The target is the bacterial ribonuclease VapC1.

Target sequence: MLDTNIFSYLLKGSHGIDEKLRDSLKAGNNIVINPITYYEIKRGLIAIGATKKLEVFNEFCELFEIGKLTTEILDKSAEIYAGLRNKGKTIEDADVFIMAFSICNDYLLVTNNIKHFSDIEELDVENWV

Starting minibinder: SKFKELIELARKNEGEMEKYLARINNEEFASEVEKIFSILESDEDSPEEKFERALSLLFEIFLEFDGDAFFEVMRFLLKLLKEFRKEIKQ

A model of the two together, with the target as the first chain:
Amino acid sequence: MLDTNIFSYLLKGSHGIDEKLRDSLKAGNNIVINPITYYEIKRGLIAIGATKKLEVFNEFCELFEIGKLTTEILDKSAEIYAGLRNKGKTIEDADVFIMAFSICNDYLLVTNNIKHFSDIEELDVENWV
Amino acid sequence: SKFKELIELARKNEGEMEKYLARINNEEFASEVEKIFSILESDEDSPEEKFERALSLLFEIFLEFDGDAFFEVMRFLLKLLKEFRKEIKQ
Repeated sequence: MLDTNIFSYLLKGSHGIDEKLRDSLKAGNNIVINPITYYEIKRGLIAIGATKKLEVFNEFCELFEIGKLTTEILDKSAEIYAGLRNKGKTIEDADVFIMAFSICNDYLLVTNNIKHFSDIEELDVENWV
Repeated sequence: SKFKELIELARKNEGEMEKYLARINNEEFASEVEKIFSILESDEDSPEEKFERALSLLFEIFLEFDGDAFFEVMRFLLKLLKEFRKEIKQ
């Protein structure tokens, strides 16, 4: 389950909401939701038959832009995974994709597994930017 | 400012949202809704920061609360955030 502080945390770097997000919003761009996060929320709502809640989620998505899982992001994901594996760390694929997406795109993101990021002690979010 | 006028208009448009809030009769939910308005009314944040914080809080509310009356209030707040977003443009 996502936390408000987690949504803002991934893209702050060493200070608050960064200039890139502010400039992007001024230019008329939307906040970008991680495509993995989008998928995980939607699949959960579909699985339990939460039709009304799914309608509200789709309305939320009118304020978010759904990010794309590009080749660049997949390449970065592979690098993160290999680096963690070489250090003997175990990480879920979804979390690797979420981190890679955040690193490649400099956007504030919604994620449903930030507690798992916190459990990856040596991967400070700031060190991946 | 246009943002202040927008928020004041939203507070004056008491119709369906206030009916749903009264039917819900949930102090925690009502408090969270007021936090959304407080964020948008703050003098300390840029409009972009207000939008991000308000949208994030509303999404947290969406994950926590379930039921048709809750959803109608959330839809009202989403409409408000859409109008707020339009005012941010350059």

Nobody has measured binding here: every structure and every effect we discuss is a computed prediction.

We begin with F62L and D68Q. The binder's F62, on helix 3, lies against the target's K53, V56, F57 and F60, while its D68 only grazes target K52. Should the binder carry both mutations, its predicted affinity will fall steeply. The glutamine reaches K52, but the leucine loses F60 and the binder moves. Perhaps only a ring spans this greasy patch.

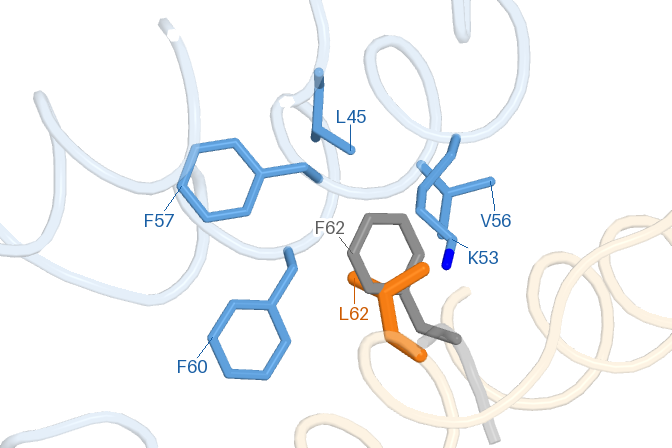
F62L beside target K53, V56, F57 and F60, with the old side chain gray, the new one orange and the target blue. These views use one predicted model apiece and draw its polar contacts as dashes; the text follows the consensus of the predictions, so the two can differ.

Now take E52Y and R75Y. Binder E52 touches target I31, and binder R75, on helix 4, forms salt bridges with target E55 and E59. Should these changes be made, modelled recognition will continue about unaltered. Y52 adds target L25, while Y75 hydrogen-bonds to E55 and meets V56. New contacts may offset the lost bridges. We keep the starting design as our incumbent, the best so far.

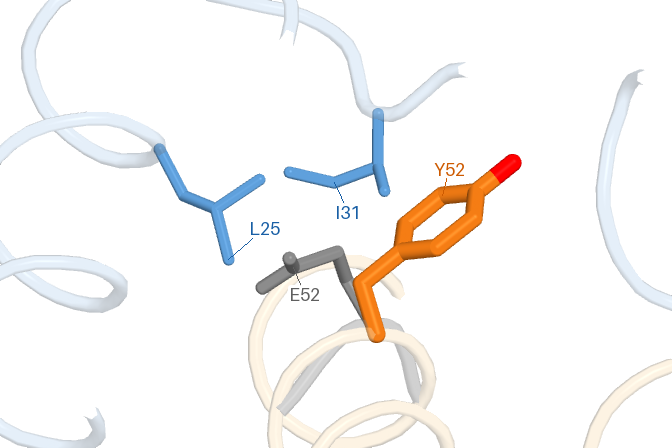
E52Y near target L25 and I31.

Next come F59D and E60L. Binder F59 nestles among target I41, F57 and F60; binder E60 has no lasting partner. This pair in the binder greatly weakens predicted binding. The aspartate retains only F60, and the leucine merely brushes target L11. Putting a charge into an oily pocket is the likely cost.

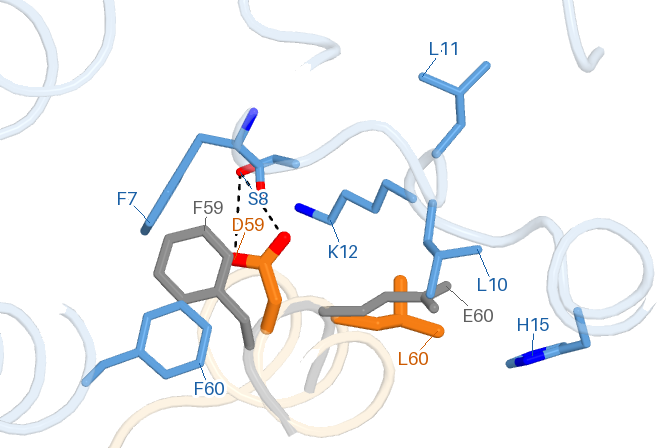
F59D and E60L near target F7, L11 and F60.

Consider S56Y with K82R. Binder S56 makes no steady contact, and binder K82 touches target L63 and pairs with E62. Should the binder carry these, its computed affinity will rise. The tyrosine reaches target L2, F7, L10, L21 and I31, and the arginine pairs with E59. The binder resettles, bringing its loop residues E44 and D45 to target R22. Filling a vacant hydrophobic pocket probably helps, though neither mutation is tested alone. Both go forward in the new incumbent.

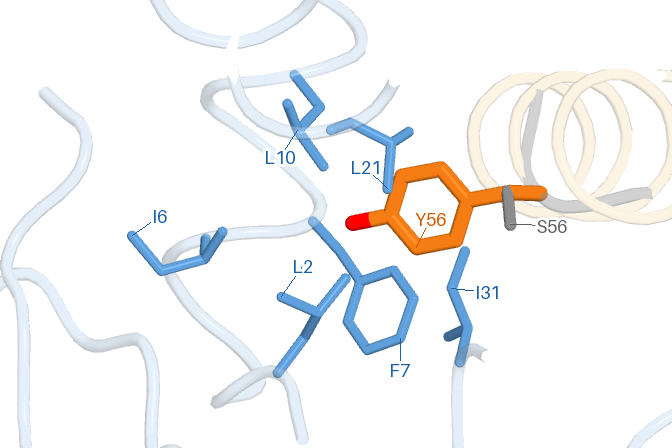
S56Y among target L2, F7, L10, L21 and I31.

Our next mutant combines E49R, F59E and F71I. In the incumbent, E49 pairs with target K26, F59 has added target F7 and F64 to its neighbors, and F71 covers target K52, K53 and V56. Should these mutations be made, recognition is predicted to deteriorate. The arginine moves to target W128, the glutamate hydrogen-bonds to target N5, and the isoleucine lets go of K52. The loop's bridges to R22 break too. Again, a charge at binder position 59 is a plausible culprit.

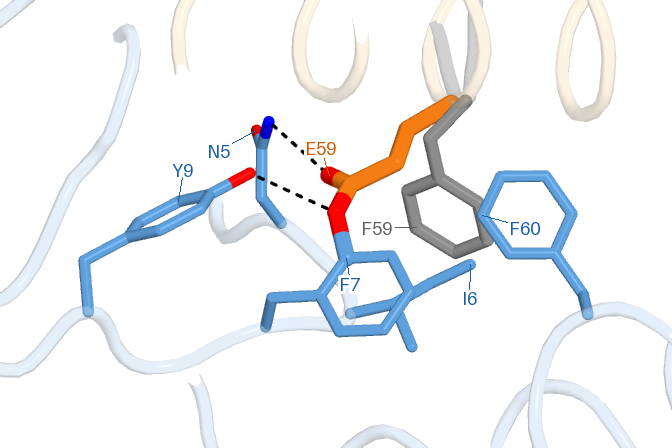
F59E near target N5, I6, F7 and F60.

What about R53F and L63M? Binder R53 pairs with target D18 but sits near the like-charged R22, and binder L63 touches target F7. These mutations leave modelled binding roughly as is. The new ring lies along target D18, L21, R22 and L25, and the methionine finds I41. Better packing and less repulsion may just repay the lost salt bridge. The incumbent stays.

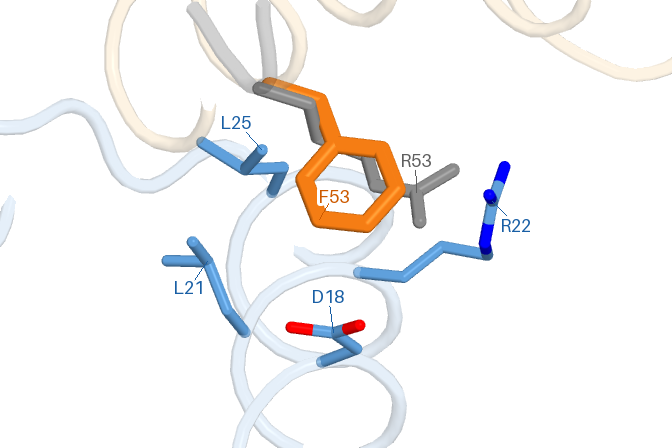
R53F against target D18, L21, R22 and L25.

Now we try E49S, I61A and F62P, changing binder residues that contact target K26, L11 and the patch around F57, respectively. Should the binder carry all three, its expected affinity will drop sharply. No reliable bound arrangement emerges, so we have no new contacts to read. Proline is the natural suspect, since it removes a ring and tends to disrupt a helix.

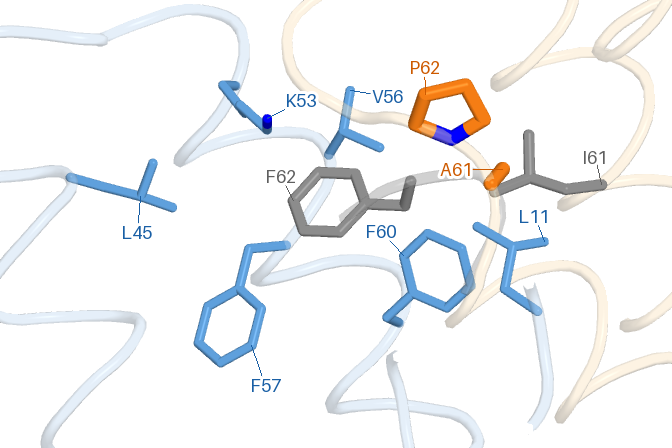
F62P and I61A laid onto the incumbent's complex, near target L11, K53, V56, F57 and F60.

Take F59N with L63A. Binder F59 sits in its aromatic pocket, and binder L63 shares target F7 with it. Should these changes be made, computed recognition will deteriorate. The asparagine hydrogen-bonds to the backbone of target I6 but gives up I41, F57 and F64, while the alanine touches T4. Even an uncharged polar group seems a poor substitute for the ring.

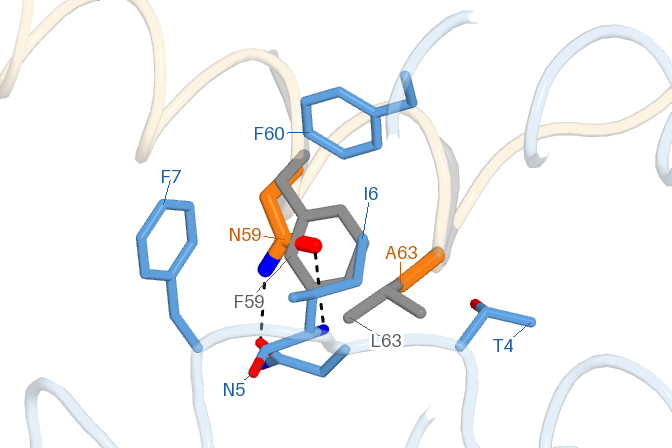
F59N and L63A near target T4, I6, F7 and F60.

Next are Y56L, F59V and E64K. Binder Y56 and F59 occupy neighboring pockets on either side of target F7, and binder E64 touches target L11. This trio weakens predicted binding severely. The lysine keeps L11, but the leucine loses target L2, F7 and L10, and the valine loses I41 and F57. Being hydrophobic is apparently not enough; reach matters too.

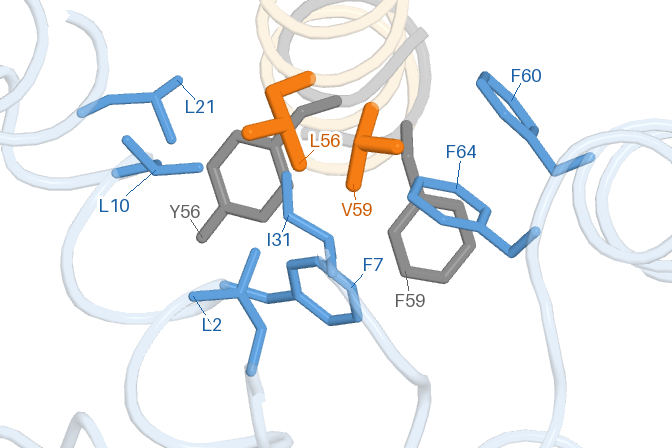
Y56L and F59V near target F7, L21, I31, F60 and F64.

We turn to helix 4 with E72D and R75S. Binder E72 has no regular partner, while binder R75 bridges to target E55 and E59. Should the binder carry this pair, its modelled affinity will hold about steady. The aspartate pairs with target K52, and the serine hydrogen-bonds to E59. As with the earlier tyrosine, R75 looks replaceable, at least when a polar contact survives. We carry neither forward.

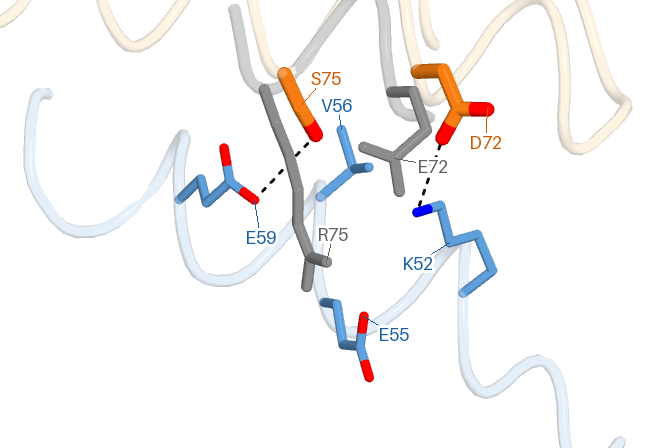
R75S and E72D near target K52, E55, V56 and E59.

Here are F51L, R53F and E60K together. Binder F51 touches target L63, binder R53 pairs with target D18, and binder E60 lies against target F7 and L11. Should these be made, recognition is expected to continue much as before. The leucine loses contact, F53 lies along target L21 and L25 again, and the lysine takes over the bridge to D18. Gains and losses seem to cancel, and the incumbent stands.

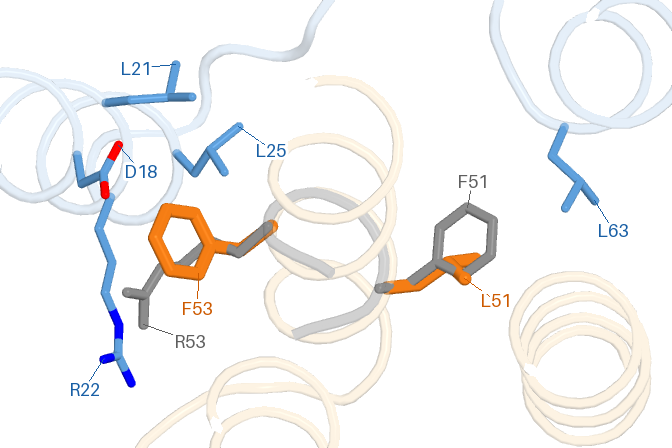
R53F and F51L near target D18, L21, R22, L25 and L63.

Consider F62V, F71W and R82Y. The binder's F62 and F71 both rest on target K53 and V56, and its R82 pairs with target E59. These mutations greatly weaken computed binding. The mutant cannot be placed on the target with confidence, so contacts explain nothing. Shrinking one ring while enlarging its neighbor may spoil their joint fit.

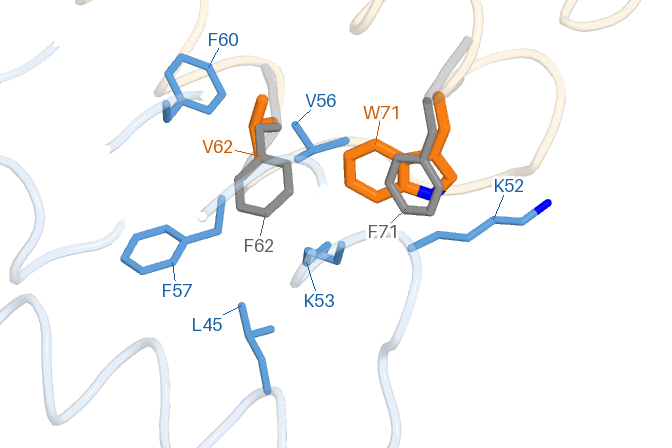
F62V and F71W near target K52, K53, V56, F57 and F60.

Now we try two methionines, L58M and F59M. Binder L58 touches target F60, as does binder F59 from within its pocket. Should the binder carry them, its predicted affinity will fall. Both keep F60, but M59 misses target I41 and F57. A flexible chain presumably fills this space less well than a flat ring.

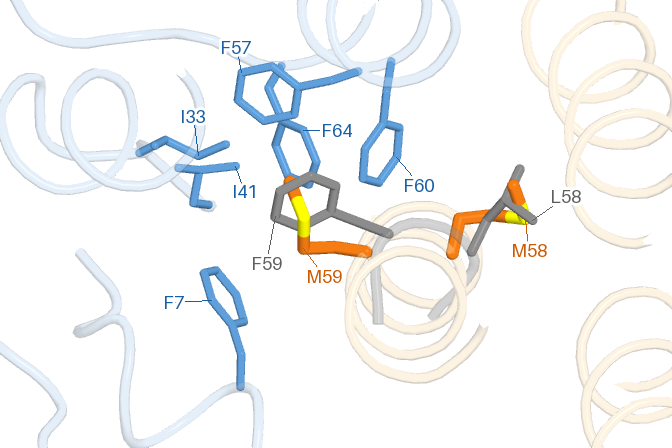
F59M and L58M near target F7, I41, F57, F60 and F64.

Next we combine D45E, F51W and L58Y. Binder D45 bridges to target R22 and K26, while binder F51 and L58 touch target L63 and F60, respectively. Should these mutations be made, modelled recognition will deteriorate. The tyrosine keeps F60, but the glutamate and tryptophan hold nothing steadily, and other links to R22 and K26 go. The larger side chains may nudge the binder out of place.

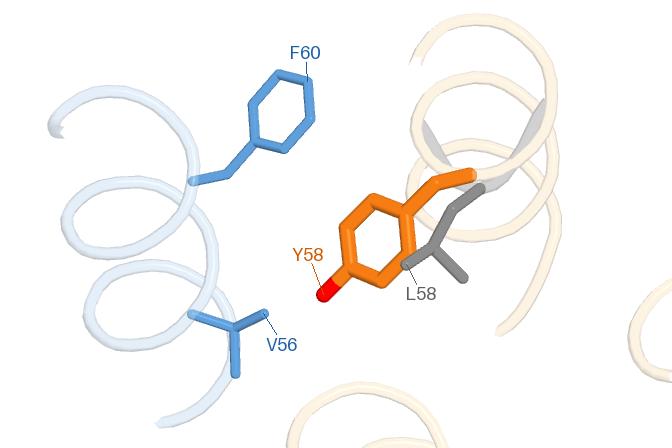
L58Y beside target V56 and F60.

Take I61F and L78F. Binder I61 touches target L11, and binder L78 touches target F60. This pair markedly weakens expected binding. F61 loses its partner, while F78 spreads over target V56, E59, F60 and L63. So a residue can gain neighbors while the design suffers. Crowding is possible, but the contacts do not settle it.

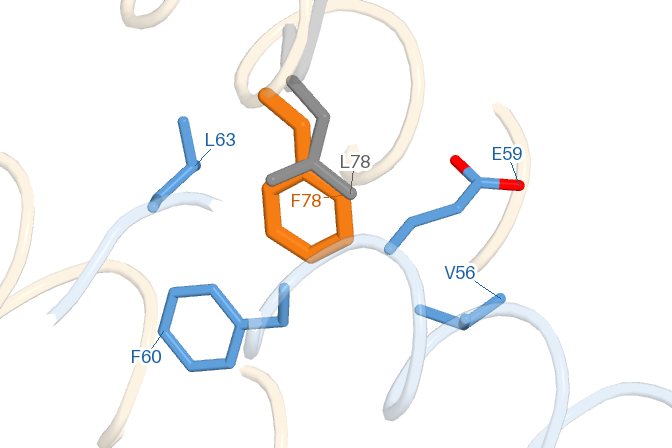
L78F against target V56, E59, F60 and L63.

Now come R82E and R85P, near the end of helix 4. Binder R82 pairs with target E59, and binder R85 hydrogen-bonds to the backbone of target E62. Should the binder carry both, its computed affinity will plunge. The binder repositions, leaving the glutamate by target A27 and L63 and the proline by L25. Charge reversal beside an acidic surface and a disturbed helix could each contribute.

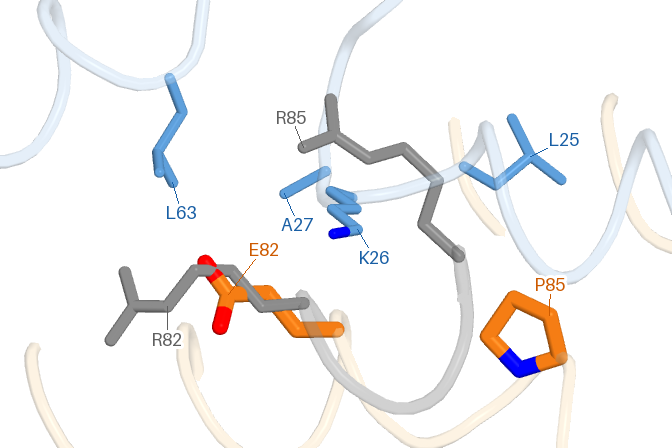
R82E and R85P near target L25, K26, A27 and L63.

Consider K50A, E52Q and R53F. Binder K50 has no steady partner, binder E52 touches target L25, and binder R53 sits between target D18 and R22. Should these changes be made, recognition is predicted to improve. The alanine stays clear of the target, while the glutamine hydrogen-bonds to target N30 and the backbone of I31. F53 covers target L21 and L25, and binder K35 picks up D18. Since earlier R53F mutants were neutral, the glutamine's amide is an appealing explanation, though an unproven one. All three enter the new incumbent.

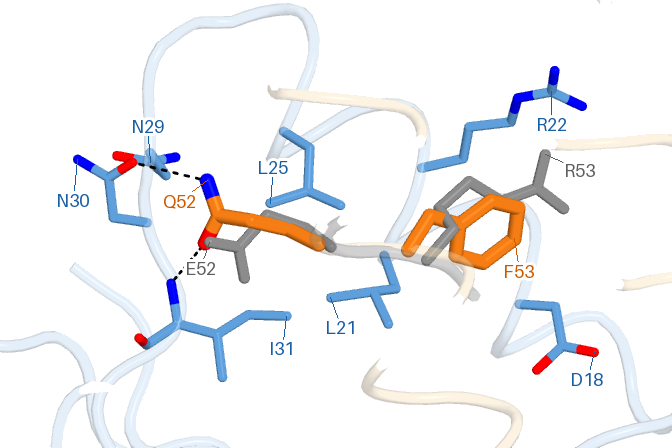
R53F and E52Q near target D18, L21, R22, L25, N30 and I31.

We move to E49K and F71H. Binder E49 now rests against target L25 and K26, and binder F71 covers target K52, K53 and V56. These mutations weaken modelled binding drastically. The lysine leaves K26 for a hydrogen bond to target N30, the histidine loses V56, and the binder slides. Repulsion from K26 and a more polar ring are both plausible causes.

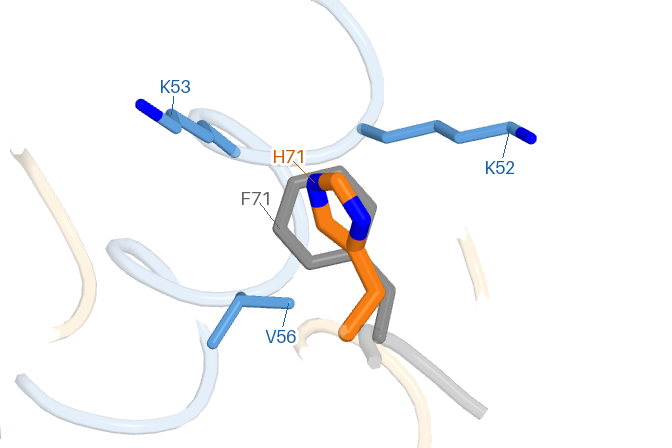
F71H near target K52, K53 and V56.

The best design overall therefore carries K50A, E52Q, R53F, S56Y and K82R, and is predicted to bind far better than the start.

Its sequence: SKFKELIELARKNEGEMEKYLARINNEEFASEVEKIFSILESDEDSPEEAFQFALYLLFEIFLEFDGDAFFEVMRFLLKLLREFRKEIKQ

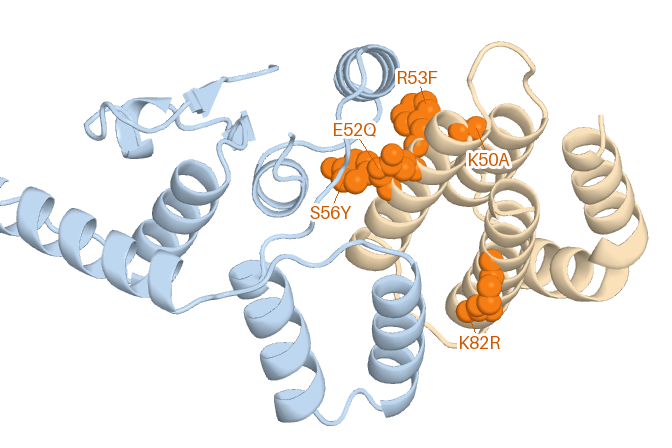
The final complex, with the target pale blue, the binder pale orange and the side chains changed from the start as orange spheres.

So what does this target want? The predictions favor large aromatic side chains along binder helix 3: tyrosine at 56 against target F7, L21 and I31, phenylalanine at 59 against I41, F57, F60 and F64, and phenylalanine at 62 against V56, F57 and F60. They also favor keeping the binder's F71 over target V56, and its L55, L58 and L78 around target F60.

At the edges, the predictions favor an acidic binder loop, E44 and D45, facing target R22 and K26, with E49 nearby. They favor glutamine at binder position 52 for target N30 and I31, and arginine at 82 facing the target's acidic E59 and E62. Binder positions 53 and 75 look more forgiving.

They argue against smaller or polar replacements for the central rings, extra bulk at binder positions 58, 61 and 78, charge reversal at 49 or 82, and proline in the binding helices. Because every mutant combined mutations, each preference for a single position remains an inference.